The target is a UPF0033 domain-containing protein from a Myxococcales bacterium, or possibly one domain of it.

Target sequence: MDLRGEICPLTFVQIKLWLEEAPIGSTLEVLLDHEPATRQIPRSLSLFGQRFDGIEEIETGLWRLELTKVTPDPTELVP

Starting minibinder: HKSSKLFSERFFKIVEDYINQIKNPEVKRIVKEFVEEVKRDPGEKHEIALKYARKLQEMAKNGQMSEEDSDIVAIIFALILTAR

Modelled complex:
Amino acid sequence: MDLRGEICPLTFVQIKLWLEEAPIGSTLEVLLDHEPATRQIPRSLSLFGQRFDGIEEIETGLWRLELTKVTPDPTELVP
Amino acid sequence: HKSSKLFSERFFKIVEDYINQIKNPEVKRIVKEFVEEVKRDPGEKHEIALKYARKLQEMAKNGQMSEEDSDIVAIIFALILTAR
Repeated sequence: MDLRGEICPLTFVQIKLWLEEAPIGSTLEVLLDHEPATRQIPRSLSLFGQRFDGIEEIETGLWRLELTKVTPDPTELVP
Repeated sequence: HKSSKLFSERFFKIVEDYINQIKNPEVKRIVKEFVEEVKRDPGEKHEIALKYARKLQEMAKNGQMSEEDSDIVAIIFALILTAR
């Protein structure tokens, strides 16, 4: 998923749409070029109960983030 | 009723508490509009979220969003989208 040029919350909305359709156990690679997203997305994945697998700066100002869907539809995550 | 039980009064109280932490008044106003539109039409929450996320992205690119406000906005969007 290429999210270069995107800024949260729009980056996050697109990841959430993928999470709703993906089977449990699916992994996603996300390309990011906005530095605050490297902190905002892992925090949001925690709120969703999904696994943040890691992030790597592959070039200056370019990050590759990996995540795995590990929980079903988060309607079961009631505050 | 069953499909909307996650959008309880308590849930929106939590969301409102996050909205109150937003410092920039224009950002706060846009996020309030987002939440109100979702309340009126919960079945369209993804389309509503895309619309408001684009508005907020334009503000952020124009330097109108602090990192702190951006963090709060991300939490609010996560809560709204997770509830469905």

Every structure and outcome described here was computed, and reflects a prediction about the interface rather than a laboratory measurement.

The first variant carried His46Asp, in the binder's fourth helix, and scored above the starting design. The histidine had touched the target's Leu17 and hydrogen-bonded to its Glu20. The aspartate kept Leu17 but gave up the bond and set a negative charge beside Glu20, so the local chemistry did not explain the gain. Contacts also rearranged along the binder's fifth helix, where Ala74 and Ala78 reached target Gln40 and Ser44, respectively. This variant became the parent, the design on which further substitutions were made.

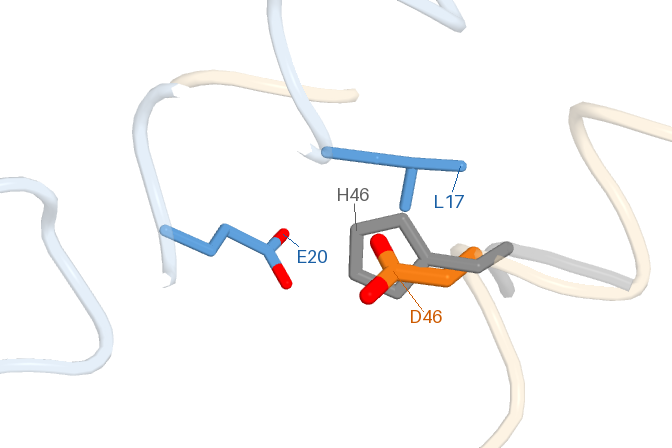
His46Asp beside target Leu17 and Glu20, with the old side chain in gray, the new one in orange and target residues in blue. These views use one predicted model apiece and draw its polar contacts as dashes; the description keeps to bonds found in a majority of the models.

Ser70Asp and Ile75Leu, both in the fifth helix, scored below the parent. The aspartate preserved the serine's hydrogen bond to target Gln40, and the leucine lay against target Arg43 as the isoleucine had. Farther off, binder Asp46 gained a salt bridge to target Lys16, while binder Leu50 left target Leu17. The substituted sites themselves offered no clear explanation.

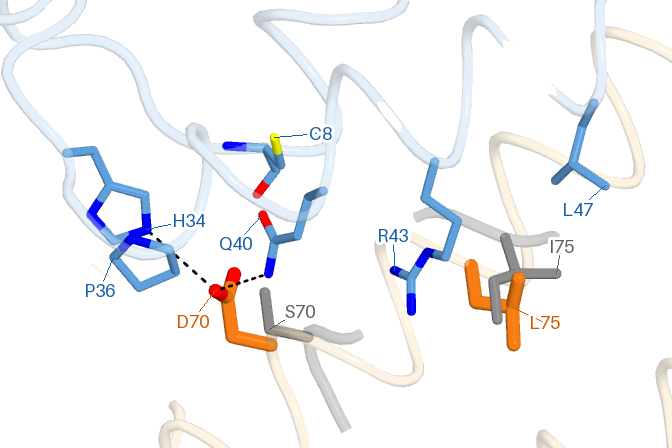
Ser70Asp and Ile75Leu near target Gln40, Arg43 and Leu47.

With Lys61Gln and Ile75Thr, predicted binding was weaker. Lys61, in the fourth helix, had reached a target loop, hydrogen-bonding to the backbone of Gly5 and resting against Ile7. The shorter glutamine only grazed them, and the threonine made little contact with target Arg43. Binder Asp71 also lost its salt bridge to that arginine. Either smaller side chain may have loosened the fit.

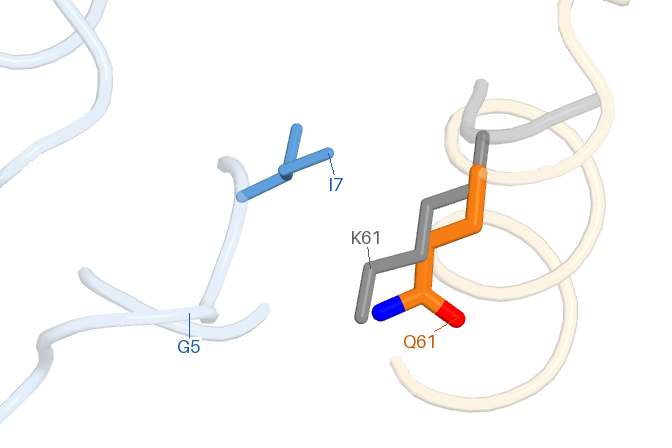
Lys61Gln with target Gly5 and Ile7.

The pairing of Gln57Asn and Phe77Ile was computed to be unfavorable. Gln57 had hydrogen-bonded to the backbone of target Ile7; the asparagine, one methylene shorter, touched target Leu10 instead. At binder position 77, contact moved from target Pro9 to Val13. The whole binder shifted on the target, suggesting that one or both original residues helped set its position.

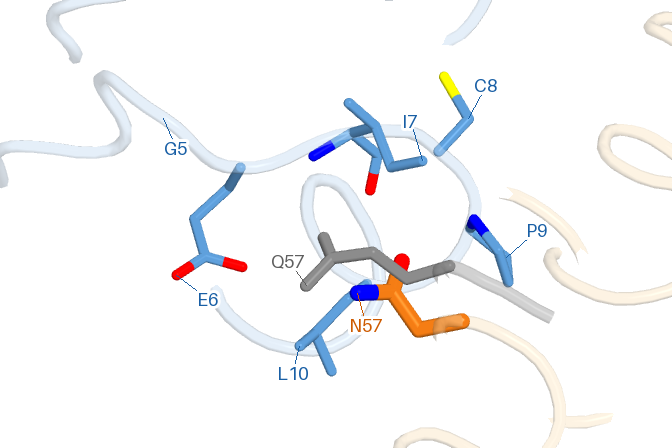
Gln57Asn beside the target stretch from Gly5 to Leu10.

Gln57Arg, made alone, scored far below the parent. The arginine formed a salt bridge with target Glu6 and touched Ile7, but the hydrogen bond to the Ile7 backbone was gone. Binder Arg54 and Ala60 also lost their contacts with target Leu10 and Ile7, respectively. An exposed ion pair was apparently a poor replacement for an amide of the right length to meet the loop backbone.

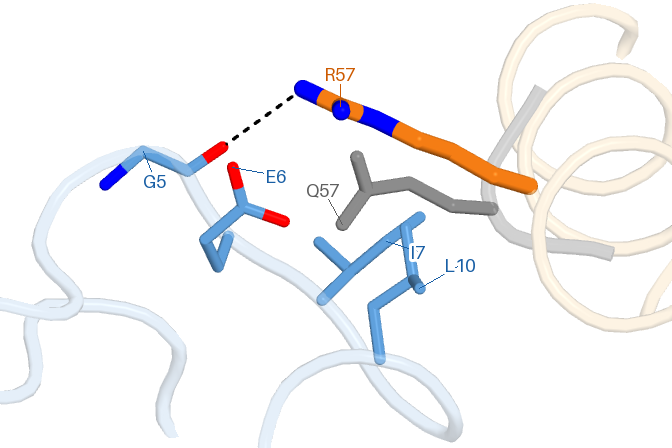
Gln57Arg with target Glu6, Ile7 and Leu10.

Arg54Lys together with Asp71Glu weakened predicted binding, although both conserved charge. The lysine retained little of the arginine's contact with target Leu10. The glutamate kept the salt bridge to target Arg43 and touched Gln40, but lacked the backbone hydrogen bond that the aspartate had shared with Arg43. Side-chain shape and length probably mattered at one or both sites.

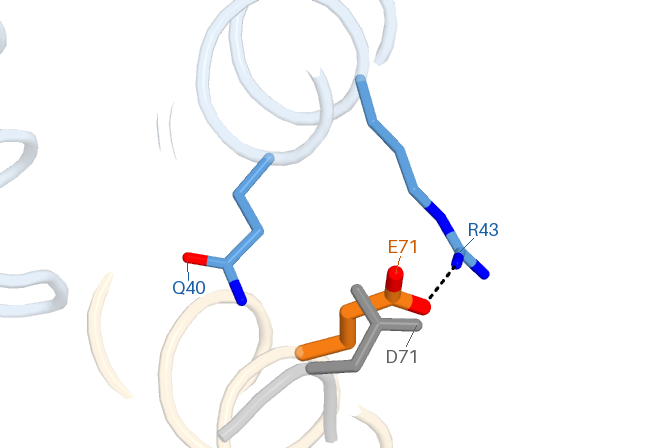
Asp71Glu with target Gln40 and Arg43.

A variant combining Lys61Thr and Thr82Tyr scored below the parent. Near the end of the fifth helix, the tyrosine kept target Phe48 and extended to Pro74. The threonine at 61, however, lost the bond to target Gly5 and scarcely reached Ile7. That echoed the glutamine result and pointed toward a need for lysine's reach, although the tyrosine could also have been costly.

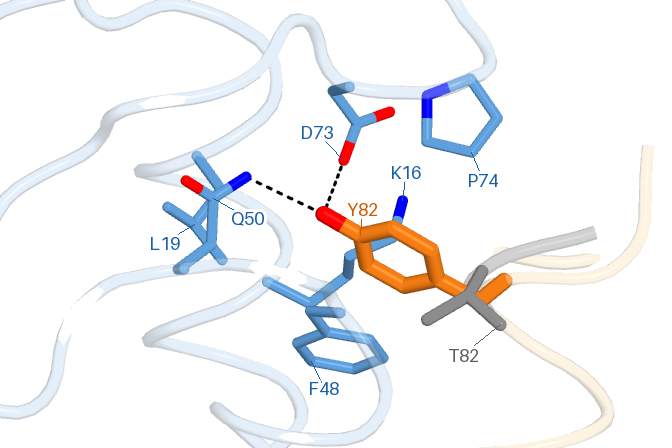
Thr82Tyr among target residues including Lys16, Phe48 and Pro74.

Leu56Ile and Ala78Val strengthened predicted binding. The isoleucine, in the fourth helix, met target Pro9 just as the leucine had. The valine, in the fifth, kept the alanine's contacts with target Phe12 and Ser44 and added Leu47, while binder Asp71 regained a hydrogen bond to target Gln40. Fuller occupation of a largely hydrophobic patch was a plausible reason, but neither substitution was tested alone. Both passed into the new parent.

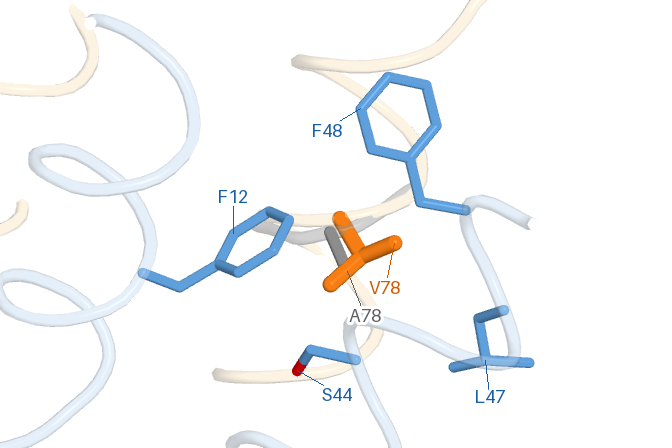
Ala78Val with target Phe12, Ser44, Leu47 and Phe48.

Ile75Phe with Leu81Arg was computed to be strongly unfavorable, and the binder could no longer be placed reliably. Leu81 had lain against target Phe12, Val13 and Lys16, so an arginine there would bring positive charge to a nonpolar surface beside another cation. Ile75 had only brushed target Arg43 and Leu47, and a ring might have crowded them. Without a dependable structure, both explanations remained conjecture.

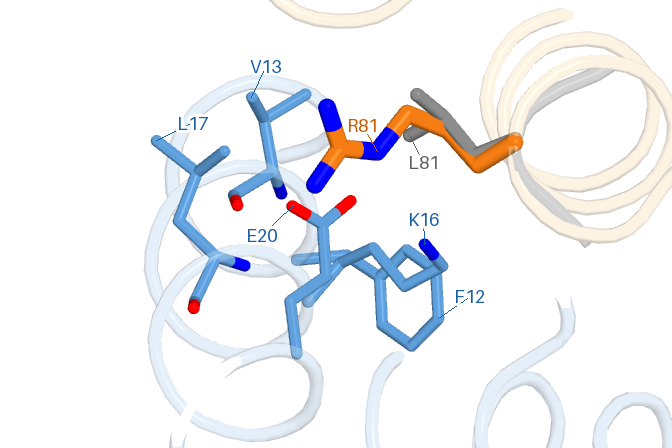
Leu81Arg near target Phe12, Val13 and Lys16, with the variant laid onto the parent's pose.

The single substitution Phe77Asp scored far below the parent and left the binding mode uncertain. The phenylalanine had covered target Pro9 and Val13, whose side chains offer nothing to a carboxylate. Losing that hydrophobic contact and having to strip water from a charge would account for the result.

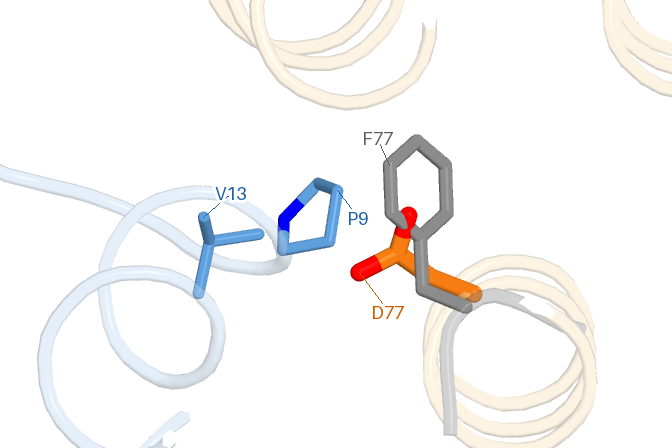
Phe77Asp with target Pro9 and Val13.

Lys45Arg and Thr82Ala left predicted binding about the same. The lysine had made no consistent contact, and the arginine merely skimmed target Pro74. The alanine still touched target Phe48, which binder Val78 now reached as well, though binder Leu81 lost target Phe12. The threonine hydroxyl seemed dispensable, unless the two effects canceled. The parent was retained.

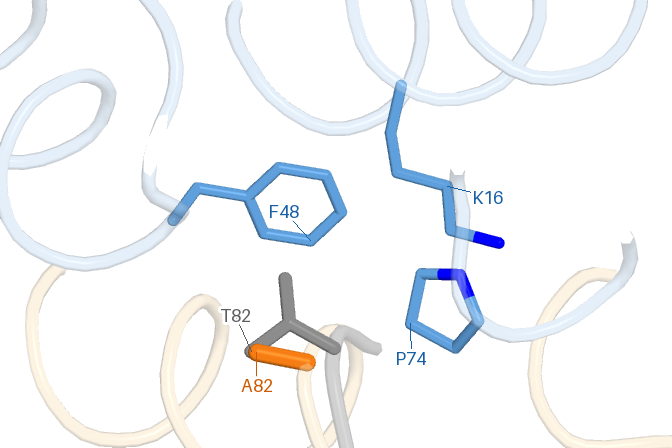
Thr82Ala with target Lys16, Phe48 and Pro74.

Predicted binding was much weaker with Asp46Glu and Leu50Asn. Both original residues had touched target Leu17, and Leu50 had also covered Val13. The glutamate found no lasting partner, the asparagine only brushed target Leu10, and the binder moved, with its Phe77 leaving Val13 too. Putting a polar amide on this hydrophobic face of the target helix was the likelier cause, though the pair could not be separated.

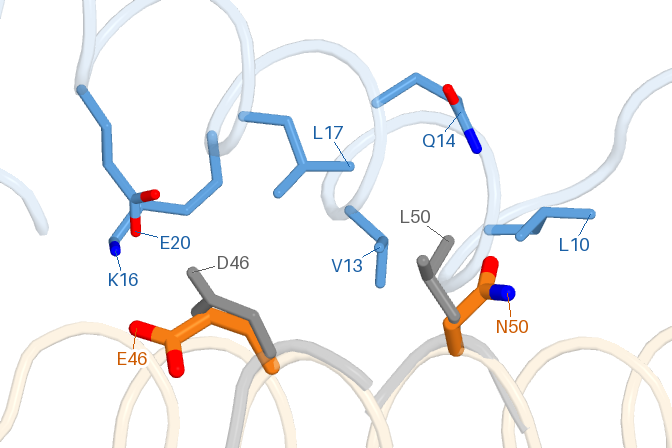
Leu50Asn and Asp46Glu with target Leu10, Val13, Leu17 and Glu20.

Ile56Val plus Lys61Leu scored far below the parent. The valine still met target Pro9, but the leucine, which has no side-chain donor, held neither Gly5 nor Ile7 of the target. Binder Phe77 also slipped off target Val13. Once again, replacing Lys61 coincided with a lost bond to the loop and a poorer result, although the smaller residue at 56 may have contributed.

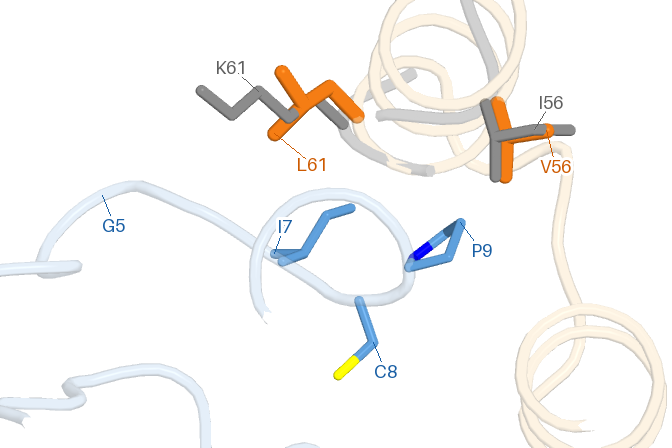
Lys61Leu and Ile56Val with target Gly5, Ile7 and Pro9.

For Glu67Asp and Val78Arg, the computed effect was strongly unfavorable. The shorter acid lost the salt bridge to target Arg39. The arginine kept the valine's contacts with target Phe12, Ser44 and Leu47 and even hydrogen-bonded to Ser44, but binder Ser70 lost its bond to target Gln40 and binder Asp71 its salt bridge to target Arg43. A bulky cation in that patch may have disturbed the neighboring polar network.

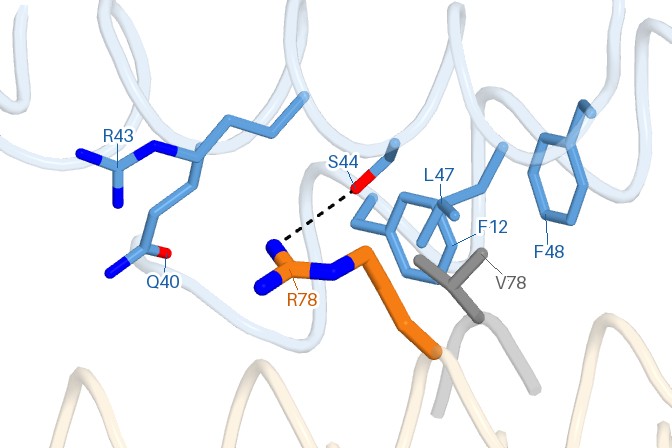
Val78Arg among target Phe12, Gln40, Arg43, Ser44, Leu47 and Phe48.

Ala53Pro and Leu81Phe made predicted binding far weaker, and no reliable arrangement of the complex emerged. Ala53 had sat against target Pro9 and Leu10 from within the fourth helix, where a proline would interrupt the backbone hydrogen bonding. The phenylalanine was suitably hydrophobic but perhaps too large for the leucine's place against target Phe12, Val13 and Lys16. Either could have been responsible.

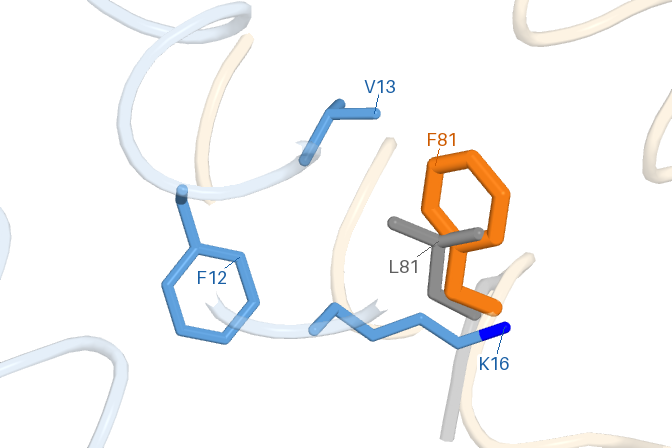
Leu81Phe with target Phe12, Val13 and Lys16.

The combination of Ile56Lys and Arg84Thr scored far below the parent, also without a trustworthy binding mode. Ile56 had contacted target Pro9, and Arg84, the binder's C-terminal residue, had leaned on target Leu77. Leucine, isoleucine and valine at 56 had all kept the proline contact, so a charge at this nonpolar site was the stronger suspect.

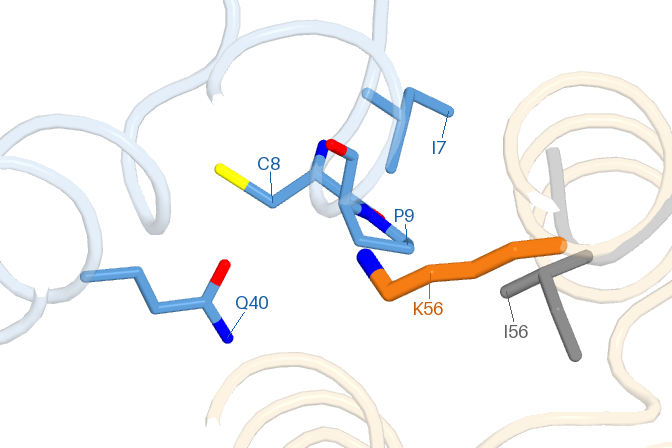
Ile56Lys near target Ile7, Cys8, Pro9 and Gln40, with the variant laid onto the parent's pose.

Gln57Phe with Ser70Asp was computed to be highly unfavorable. The ring could not hydrogen-bond to the backbone of target Ile7, and it ended up against target His34 as the binder moved. The aspartate kept the bond to target Gln40 and added a salt bridge to Arg43, but binder Asp46 and Leu50 lost target Leu17 and Val13, respectively. As with asparagine and arginine at 57, losing the bond to the loop seemed to outweigh the new contacts.

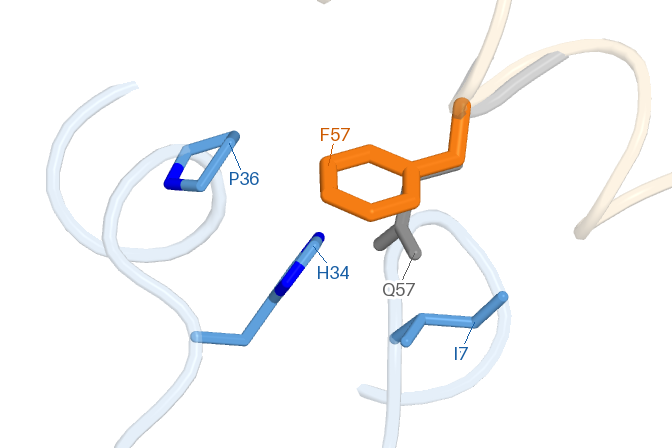
Gln57Phe with target Ile7, His34 and Pro36, with the parent binder laid onto the new pose.

Lys45Arg and Asn62Gln, both in the fourth helix, scored above the parent. The arginine again only skimmed target Pro74, and neither residue at 62 made a consistent target contact, so the interface did not explain the gain. Glutamine generally suits a helix better than asparagine, which may have helped, but it was never tested alone. The variant became the parent.

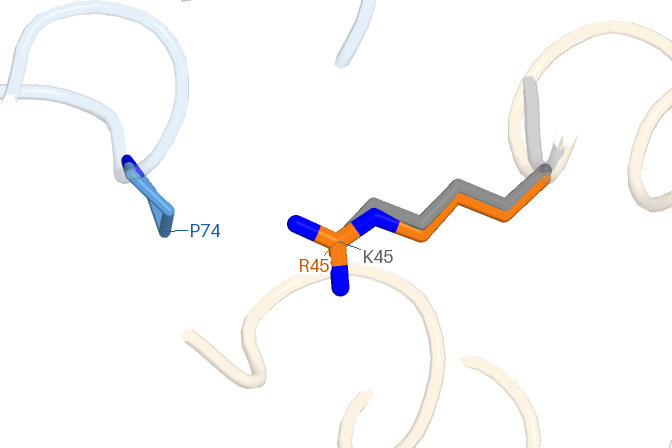
Lys45Arg with target Pro74.

With Phe11Gln, in the binder's second helix, predicted binding was far weaker. Neither side chain had any regular contact with the target. Elsewhere, binder Arg84 lost target Leu77, and although binder Asp46 paired with target Lys16, like charges drew close: binder Arg45 to that lysine, and binder Glu67 to target Glu35. The phenylalanine may have supported the fold that holds the binding helices in place.

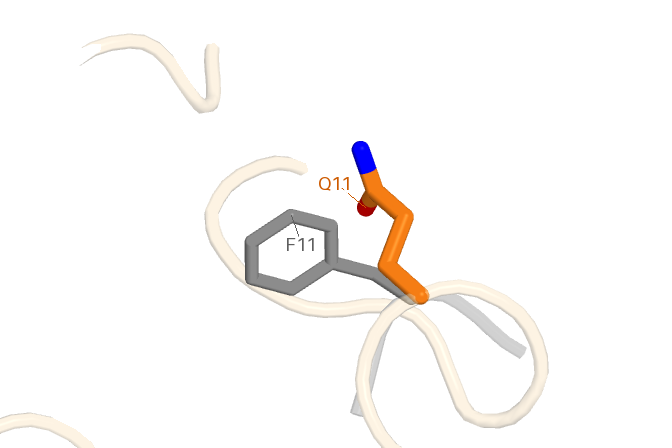
Phe11Gln, with no target residue close enough to be drawn.

The best design overall was therefore the Lys45Arg and Asn62Gln variant, which also inherited His46Asp, Leu56Ile and Ala78Val. It scored far above the starting design, and its interface was predicted with confidence.

Final sequence: HKSSKLFSERFFKIVEDYINQIKNPEVKRIVKEFVEEVKRDPGERDEIALKYARKIQEMAKQGQMSEEDSDIVAIIFVLILTAR

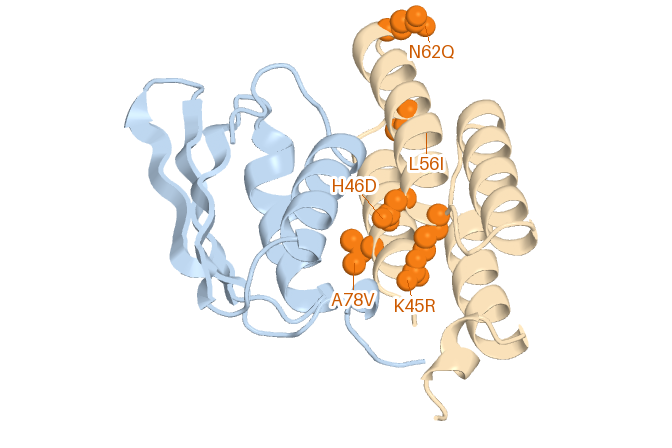
The final complex, with the target in pale blue, the binder in pale orange and side chains that differ from the start as orange spheres.

Taken together, the predictions favored a binder whose fourth and fifth helices covered the target's nonpolar surface with closely fitted hydrophobic side chains. Binder Ala53, Ile56, Val73 and Phe77 surrounded target Pro9; binder Leu50 and Leu81 flanked target Val13; and binder Val78 lay against target Phe12, Ser44 and Leu47. Around this center they favored polar residues of particular lengths. Binder Gln57 and Lys61 bonded to the target backbone at Ile7 and Gly5, while binder Glu67, Ser70 and Asp71 met target Arg39, Gln40 and Arg43. Aspartate was preferred to histidine at binder position 46, for unclear reasons, and position 82 appeared to tolerate a small residue.

The changes to avoid, on these predictions, were charged or polar residues at binder positions 50, 56, 77, 78 and 81, proline at 53, and replacements that gave up the backbone bonds from 57 and 61. The evidence was firmest for Gln57 and Phe77, which were substituted singly, and for binder Phe11, which mattered despite lying outside the interface; the rest came from paired substitutions. New salt bridges were no guarantee of a better prediction when the established fit was disturbed.